User: The site on this target, a DUF2958 domain-containing protein from Bacteroidota, features a phenylalanine on a glycine-rich loop. The binder is an antibody Fv.

Target: MKLYTQAQYEQLIKNGQNRGKDHYPVIKLFMPGTGCTWLITELDPEEPDLAFGLCDLGMGFPELGYVSLDEISSVKTRWGLGVERDLHFEAKYPISVYASAARSRDCITEDDTILSRFLKKKPPGCTPS

Starting design: VH: DVQLQESGPSLVKPSQTLSLTCSVTGDYVQNNAWSWIRKFPGNRLEYMGYVDIFGRTYYNPSLKSRISITRDTSKNQYYLDLNSVTTEDTATYYCANGRLIYWGQGTLVTVSA VL: DIVLTQSPATLSVTPGNSVSLSCRASQSIGVRLHWYQQKSHESPRLLIKADSVLASGIPSRFSGSGSGTDFTLSINSVETEDFGMYFCQQREELPPTFGGGTKLEIK

Modelled complex:
Amino acid sequence: MKLYTQAQYEQLIKNGQNRGKDHYPVIKLFMPGTGCTWLITELDPEEPDLAFGLCDLGMGFPELGYVSLDEISSVKTRWGLGVERDLHFEAKYPISVYASAARSRDCITEDDTILSRFLKKKPPGCTPS
Amino acid sequence: DVQLQESGPSLVKPSQTLSLTCSVTGDYVQNNAWSWIRKFPGNRLEYMGYVDIFGRTYYNPSLKSRISITRDTSKNQYYLDLNSVTTEDTATYYCANGRLIYWGQGTLVTVSA
Amino acid sequence: DIVLTQSPATLSVTPGNSVSLSCRASQSIGVRLHWYQQKSHESPRLLIKADSVLASGIPSRFSGSGSGTDFTLSINSVETEDFGMYFCQQREELPPTFGGGTKLEIK
Repeated sequence: MKLYTQAQYEQLIKNGQNRGKDHYPVIKLFMPGTGCTWLITELDPEEPDLAFGLCDLGMGFPELGYVSLDEISSVKTRWGLGVERDLHFEAKYPISVYASAARSRDCITEDDTILSRFLKKKPPGCTPS
Repeated sequence: DVQLQESGPSLVKPSQTLSLTCSVTGDYVQNNAWSWIRKFPGNRLEYMGYVDIFGRTYYNPSLKSRISITRDTSKNQYYLDLNSVTTEDTATYYCANGRLIYWGQGTLVTVSA
Repeated sequence: DIVLTQSPATLSVTPGNSVSLSCRASQSIGVRLHWYQQKSHESPRLLIKADSVLASGIPSRFSGSGSGTDFTLSINSVETEDFGMYFCQQREELPPTFGGGTKLEIK
């Protein structure tokens, strides 16, 4: 399964050329049967394997950071299921809102009632600013 | 329903390696993150470290040179090794999932000459 | 490491009365404080998650409050099964750290 469409790839690269902005997540990746979820906003234009986004590895520490898409794709569950793209995900908020909500819940959430509480707050002091 | 159970020796001599096993049922070790925590006499709890879904580890800096956490996905187990133990390592050791919701029963390990 | 200071160390209460347990952090941890109960010879049991969210299966007589550095666990109308140790835990940064505990005992 491809982790992004061509249109999503172009948006991710465009976002990576403008790293100072509070971008909306472009794609959601997850590993079925696990607690692992990623909301990706950017790819590095010079090294497109390097992604930036909100990372939740099922440990109660969702955080903004960089991740290798090759590394994510290299891992399989016991049943041989790998990383998948959520085909139904459509971001409603900038990444800072998702990050703040995730920290308040110890996991990435898409619950609009929780996410809306963090609207109009300043982005977290993480990269990007 | 996730269940975890610690096993290993209850008595270890100073300078030896403390080695514990956590057996997981109701989930697969390769599908999640897993932690070790210990409770000292006097009710002080210490988070020791974790192994994540990539097999990468985090260790509490207080233990960094002495601790190793590994897993065996074929046996559905993960392990704690704590090197060069002293009597100060006497504690009840718990395994737990990454979110610290499901805990084992705990196993008391005494370090004594 | 973030230090969590719990008070009082021991709290004696008659069943039916209400109590509050304090946890203070050495630096702001936002809302990322958890509460655990541990009875004798048992594993820790999660009571309250971050942002004072009640954990699954926990009676509503338990509640949490606070943000920043000062947090409170409240037990309304203490029942006999509530006696034991209570620990707070921060998850703002690694390593997660625990408070020294409060023993809740029968008066």

How should I read the results?

Advisor: All structures and binding outcomes here are computed, never measured. Numbering runs sequentially along each chain. Binder residues carry VH or VL, and unlabelled residues belong to the target.

User: Is it true that VH Q30Y with VL V31H would leave binding unaffected?

Advisor: No, predicted binding drops sharply. VH Gln30 hydrogen-bonds to the Thr77 backbone and rests against Arg78, while VL Val31 touches Ser104. The rings may be too bulky, but the variant cannot be placed reliably, so the cause is uncertain. The start remains the running best.

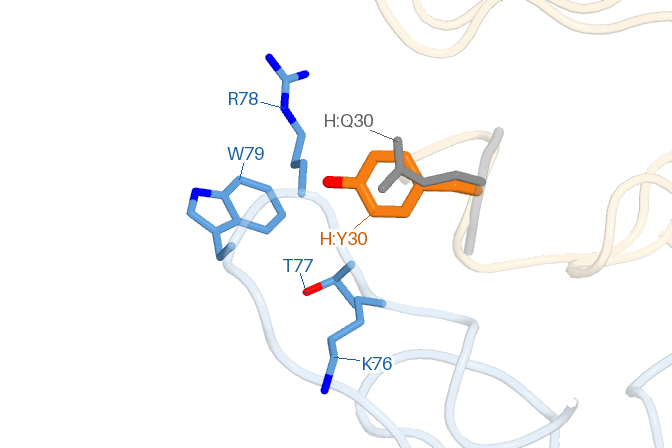
VH Q30Y near Thr77 and Arg78, with the old side chain gray, the new one orange and target residues blue. Here and below, any dashes link polar atoms that lie close in one sampled model; the discussion ignores those that don't recur across predictions.

User: Which direction does affinity move with VH R56H and VL R91S?

Advisor: Steeply downward, as modelled. The edits remove VH Arg56, which forms a salt bridge with Glu71, and VL Arg91, which lies against Phe61. Again no trustworthy pose emerges to explain the loss, and neither edit is kept.

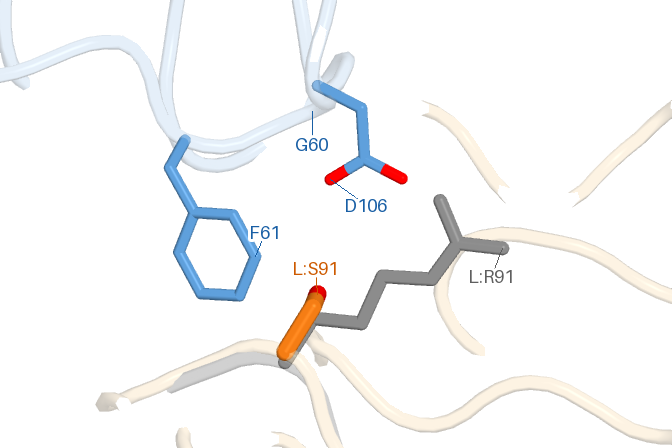
VL R91S with Gly60, Phe61 and Asp106.

User: Does VH D52N with VL R91Q tend to improve or spoil binding?

Advisor: It is predicted to improve it, and both edits enter the running best. VL Gln91 keeps the Phe61 contact and adds a hydrogen bond to the Met59 backbone, a natural job for an amide. VH residue 52 only grazes Leu57 and Met59 in either form. The visible gain is on VL, though the pair shares the credit.

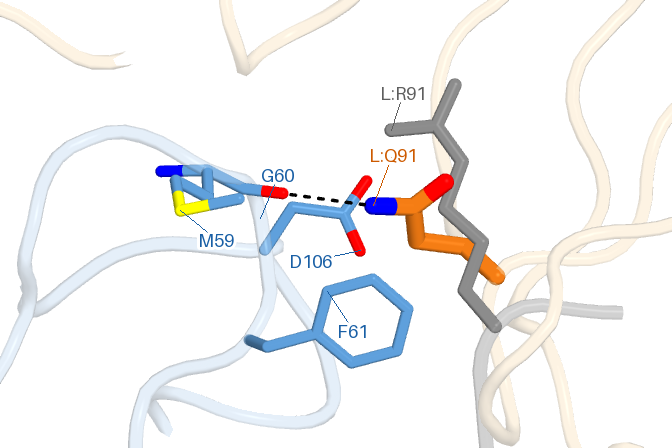
VL R91Q beside Met59, Gly60 and Phe61.

User: Is VH R56H with VL S52G an upgrade over the running best?

Advisor: Yes, a predicted upgrade, and both carry forward. VH His56 replaces the Glu71 salt bridge with a hydrogen bond. VL residue 52 has no stable target contact before or after, but the VL Ala50 backbone now bonds to Asp106, perhaps because glycine lets CDR-L2 adjust. Since VH His56 is tolerated here, the second round's loss may owe more to VL R91S.

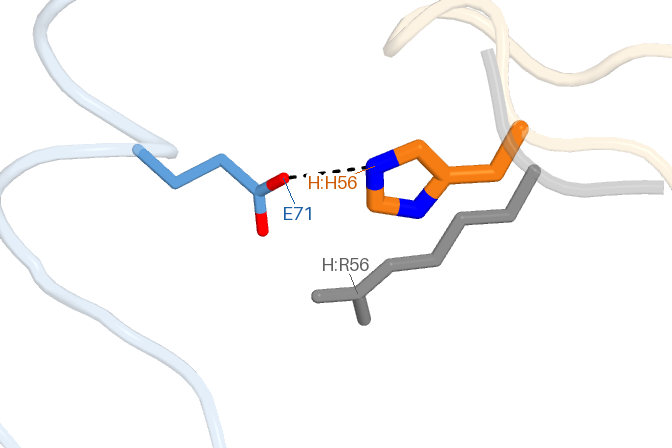
VH R56H opposite Glu71.

User: Report the expected outcome of VH Y50W with VL K49N.

Advisor: Binding is likely impaired, so both are dropped. VH Trp50 keeps the tyrosine's Met59 contact and also reaches Phe61, while the VL framework edit loses a faint Asp106 contact. Elsewhere, VH Asn31 and VH Arg99 lose hydrogen bonds to the Arg78 and Asp106 backbones, and VH Ile53 leaves Thr34. The larger ring may gain its contact by shifting the whole fit.

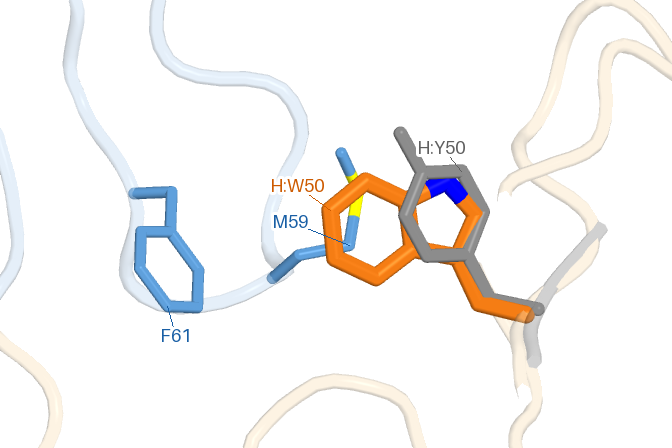
VH Y50W next to Met59 and Phe61.

User: Would VH R99K with VL R32K leave binding unchanged?

Advisor: No, computed binding falls heavily, and neither stays. VH Lys99 still lies along Gly58 and Met59 but lacks the arginine's bond to the Asp106 backbone. VL Lys32 keeps the Asp106 salt bridge and the Arg103 backbone bond, yet loses the bond to Gly60. Charge is conserved, so the missing feature may be arginine's ability to hydrogen-bond in several directions.

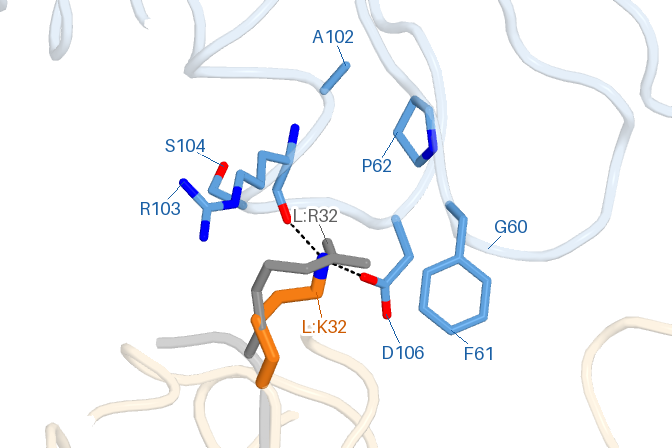
VL R32K among Gly60, Arg103 and Asp106.

User: Which way does affinity go with VL R32Y/H34K?

Advisor: Far downward in the prediction, so the running best stands. VL Tyr32 still touches Arg103 and finds the Ser100 backbone, but gives up the Asp106 salt bridge and the Gly60 and Arg103 backbone bonds. VL Lys34 turns histidine's hydrogen bond with Asp106 into a salt bridge, while VL Ala50 loses its bond there. Relocating the charge apparently cannot replace the network.

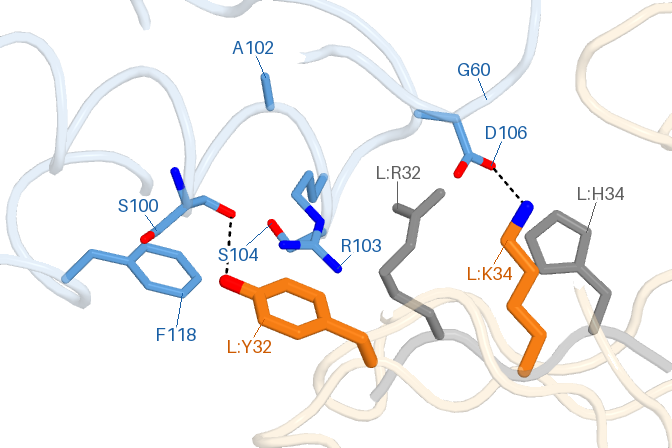
VL R32Y/H34K around Ser100, Arg103 and Asp106.

User: Does VH N31D help or harm binding?

Advisor: It is predicted to help, and joins the running best. As a lone edit it earns the credit, though the contacts don't explain why. VH Asp31 touches Thr77 and bonds to the Arg78 backbone just as asparagine does, and VH Gln30 even loses contact with Arg78. A negative charge may suit the nearby Lys76 and Arg78, but no new salt bridge appears.

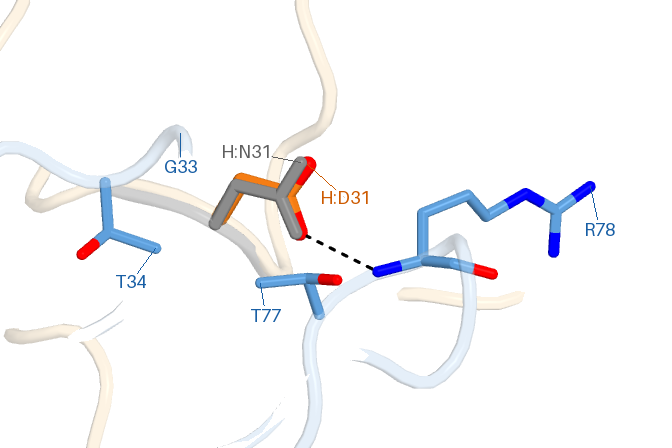
VH N31D near Thr77 and Arg78.

User: Is VH F54L with VL R32K an upgrade?

Advisor: No, it is a large predicted downgrade and is discarded. VH Phe54 nestles among Trp38, Leu57, Glu71, Ile72 and Val75. Leucine loses Trp38 and Glu71, and probably underfills this largely hydrophobic patch. VL Lys32 again misses Gly60, so either edit could be responsible.

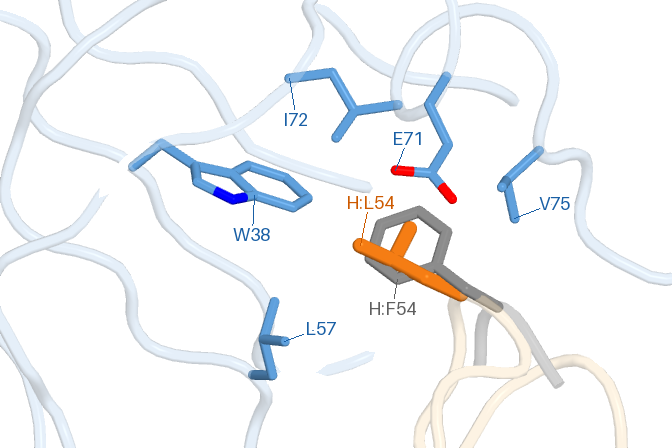
VH F54L amid Trp38, Leu57, Glu71, Ile72 and Val75.

User: What is the expected result of VH Y28G with VL R32K?

Advisor: Binding is likely much weaker, and both are left behind. VH Tyr28 lies against Arg78 and Trp79, whereas glycine, with no side chain, only brushes Arg78. A new bond from the VH Asp27 backbone to Arg78 seems inadequate compensation. VL Lys32 once more lacks the Gly60 bond, although it is never tested alone.

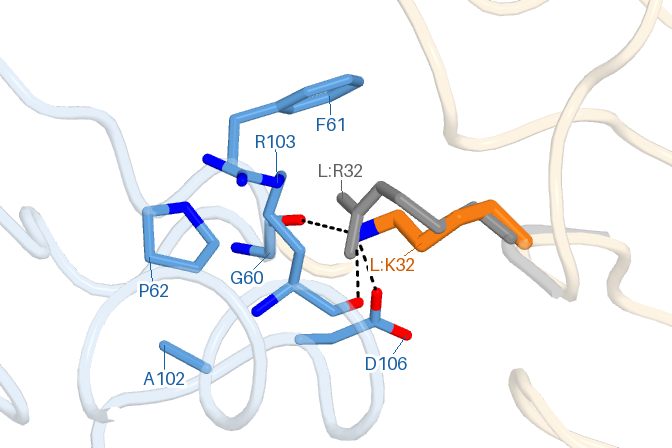
VL R32K with Gly60, Arg103 and Asp106.

User: Is binding unaffected by VH N32D with VL Q91M?

Advisor: Yes, essentially unaffected in the model, so the running best is retained. VH residue 32 swaps a marginal contact with Thr34 for one with Gly58. VL Gln91, by now bonded to both the Met59 and Gly60 backbones, becomes a methionine that simply rests on Gly60 and leaves Phe61. Those bonds may be dispensable, or the edits may offset each other.

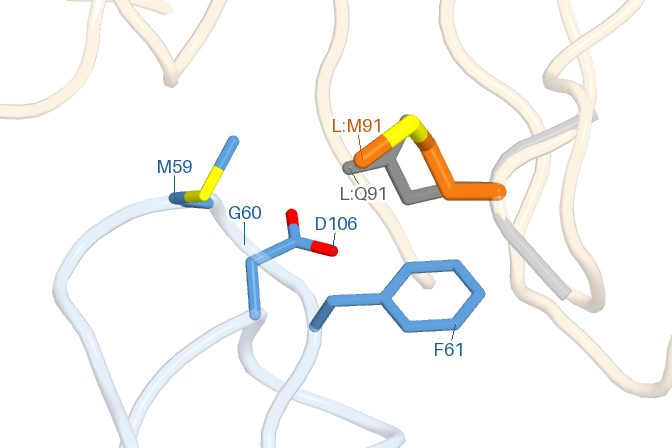
VL Q91M alongside Met59, Gly60 and Phe61.

User: In which direction do VH R99Q and VL D51S move affinity?

Advisor: Sharply downward, by computation, and neither is adopted. VH Gln99 stays against Gly58 and Met59 but loses the arginine's bonds to the Gly58 and Asp106 backbones. VL Asp51 forms a salt bridge with Arg105, while the neutral serine makes no lasting contact. Both losses plausibly matter.

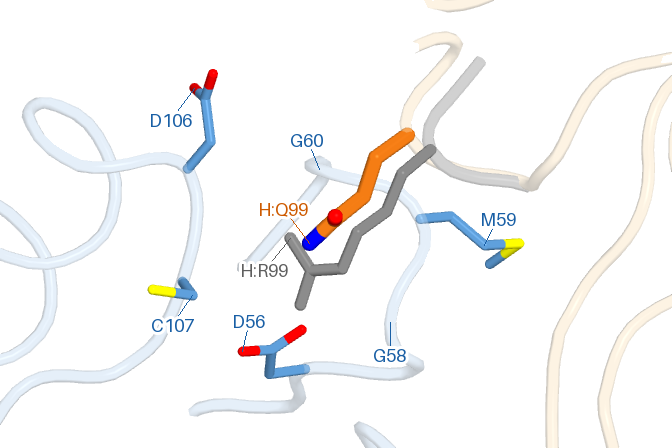
VH R99Q near Gly58, Met59 and Asp106.

User: Does VH Y28E with VL H34I improve or spoil binding?

Advisor: It is predicted to spoil it badly, so neither carries forward. VH Glu28 touches Arg78 without forming a salt bridge and loses Trp79, which an aromatic ring probably suits better. VL Ile34 has no side-chain donor to replace histidine's hydrogen bond with Asp106.

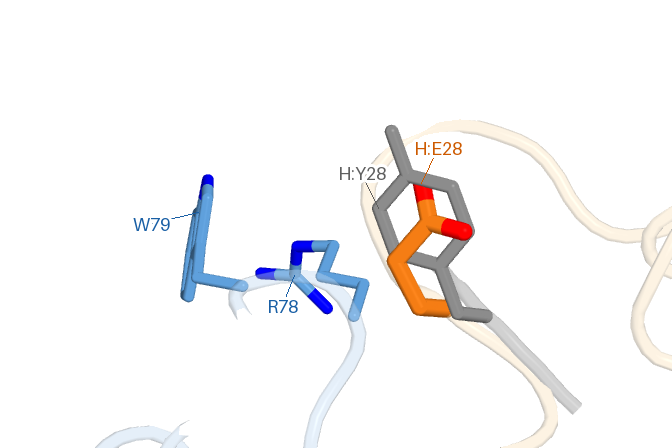
VH Y28E beside Arg78 and Trp79.

User: Is VL V31E/D51T a step up from the running best?

Advisor: No, it is a big step down in predicted binding and is set aside. VL Glu31 loses valine's contact with Ser104, and VL Thr51 loses the Arg105 salt bridge. Neither settles on the target, and the bond from VL Ala50 to Asp106 also goes. Negative charge near these arginines appears useful only when it is placed to pair with one.

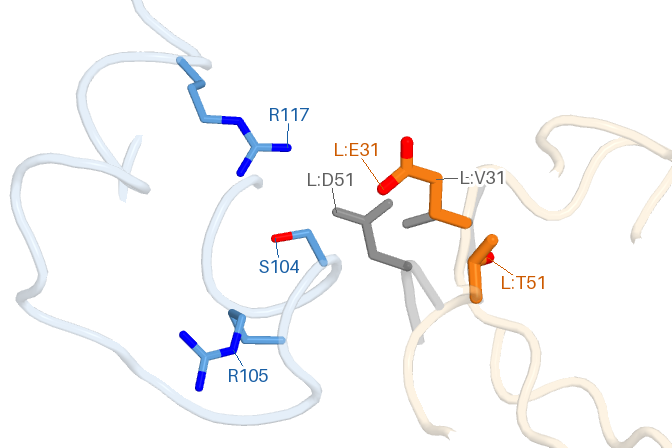
VL V31E/D51T with Ser104, Arg105 and Arg117.

User: Report the expected outcome of VL P96F.

Advisor: Binding is likely comparable, so the proline stays. Both side chains lie against Phe61, but with the phenylalanine present, VL Gln91 no longer does. The bigger ring seems to trade one contact for another.

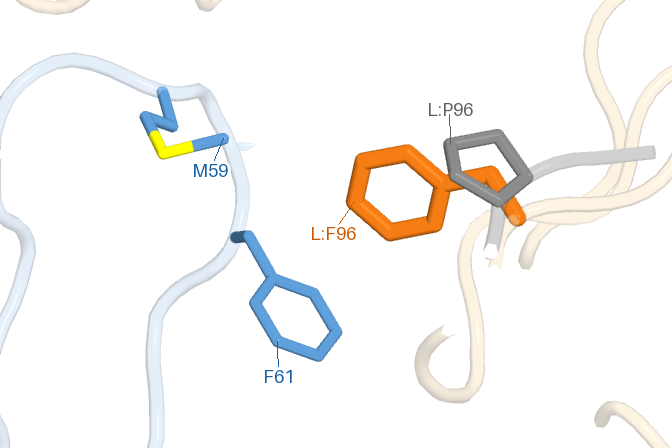
VL P96F by Met59 and Phe61.

User: Which design is best overall?

Advisor: The one with VH N31D/D52N/R56H and VL S52G/R91Q. It is predicted to bind far better than the start, with a confidently modelled interface.

Final design: VH: DVQLQESGPSLVKPSQTLSLTCSVTGDYVQDNAWSWIRKFPGNRLEYMGYVNIFGHTYYNPSLKSRISITRDTSKNQYYLDLNSVTTEDTATYYCANGRLIYWGQGTLVTVSA VL: DIVLTQSPATLSVTPGNSVSLSCRASQSIGVRLHWYQQKSHESPRLLIKADGVLASGIPSRFSGSGSGTDFTLSINSVETEDFGMYFCQQQEELPPTFGGGTKLEIK

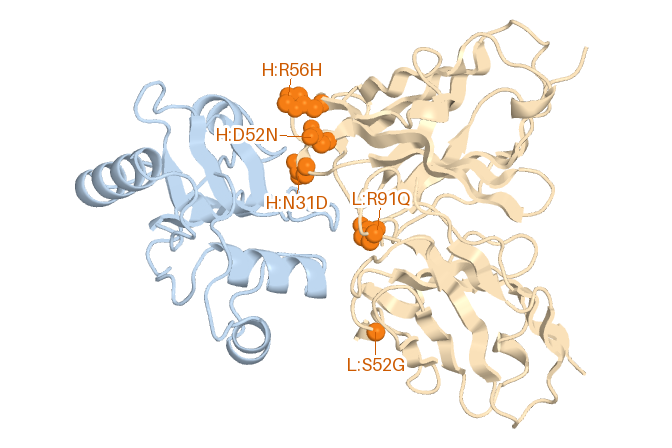
The final complex, with the target pale blue, the binder pale orange and side chains that differ from the start as orange spheres.

User: What does this target want from a binder?

Advisor: The predictions favor a polar network around Asp106, formed by VL Arg32, VL His34, the VL Ala50 backbone and VH Arg99, with both arginines also bonding to the glycine-rich loop's backbone. They favor acids at VL 51 and VL 92 for Arg105 and Arg103, and aspartate at VH 31 near Arg78. Histidine at VH 56 suffices for Glu71.

For packing, they favor aromatic rings: VH Phe54 in the patch around Trp38, VH Tyr28 against Trp79 and VH Tyr50 on Met59. Phe61 is covered by VL Gln91, VL Leu94 and VL Pro96, and extra bulk at VL 96 brings no predicted gain.

Most edits come in pairs, so individual blame is tentative. Still, the predictions argue against replacing VL Arg32 or VH Arg99, even with lysine, neutralizing VL Asp51, giving up the rings at VH 28, VH 54 or VL 34, and enlarging VH 30, VH 50 or VL 31.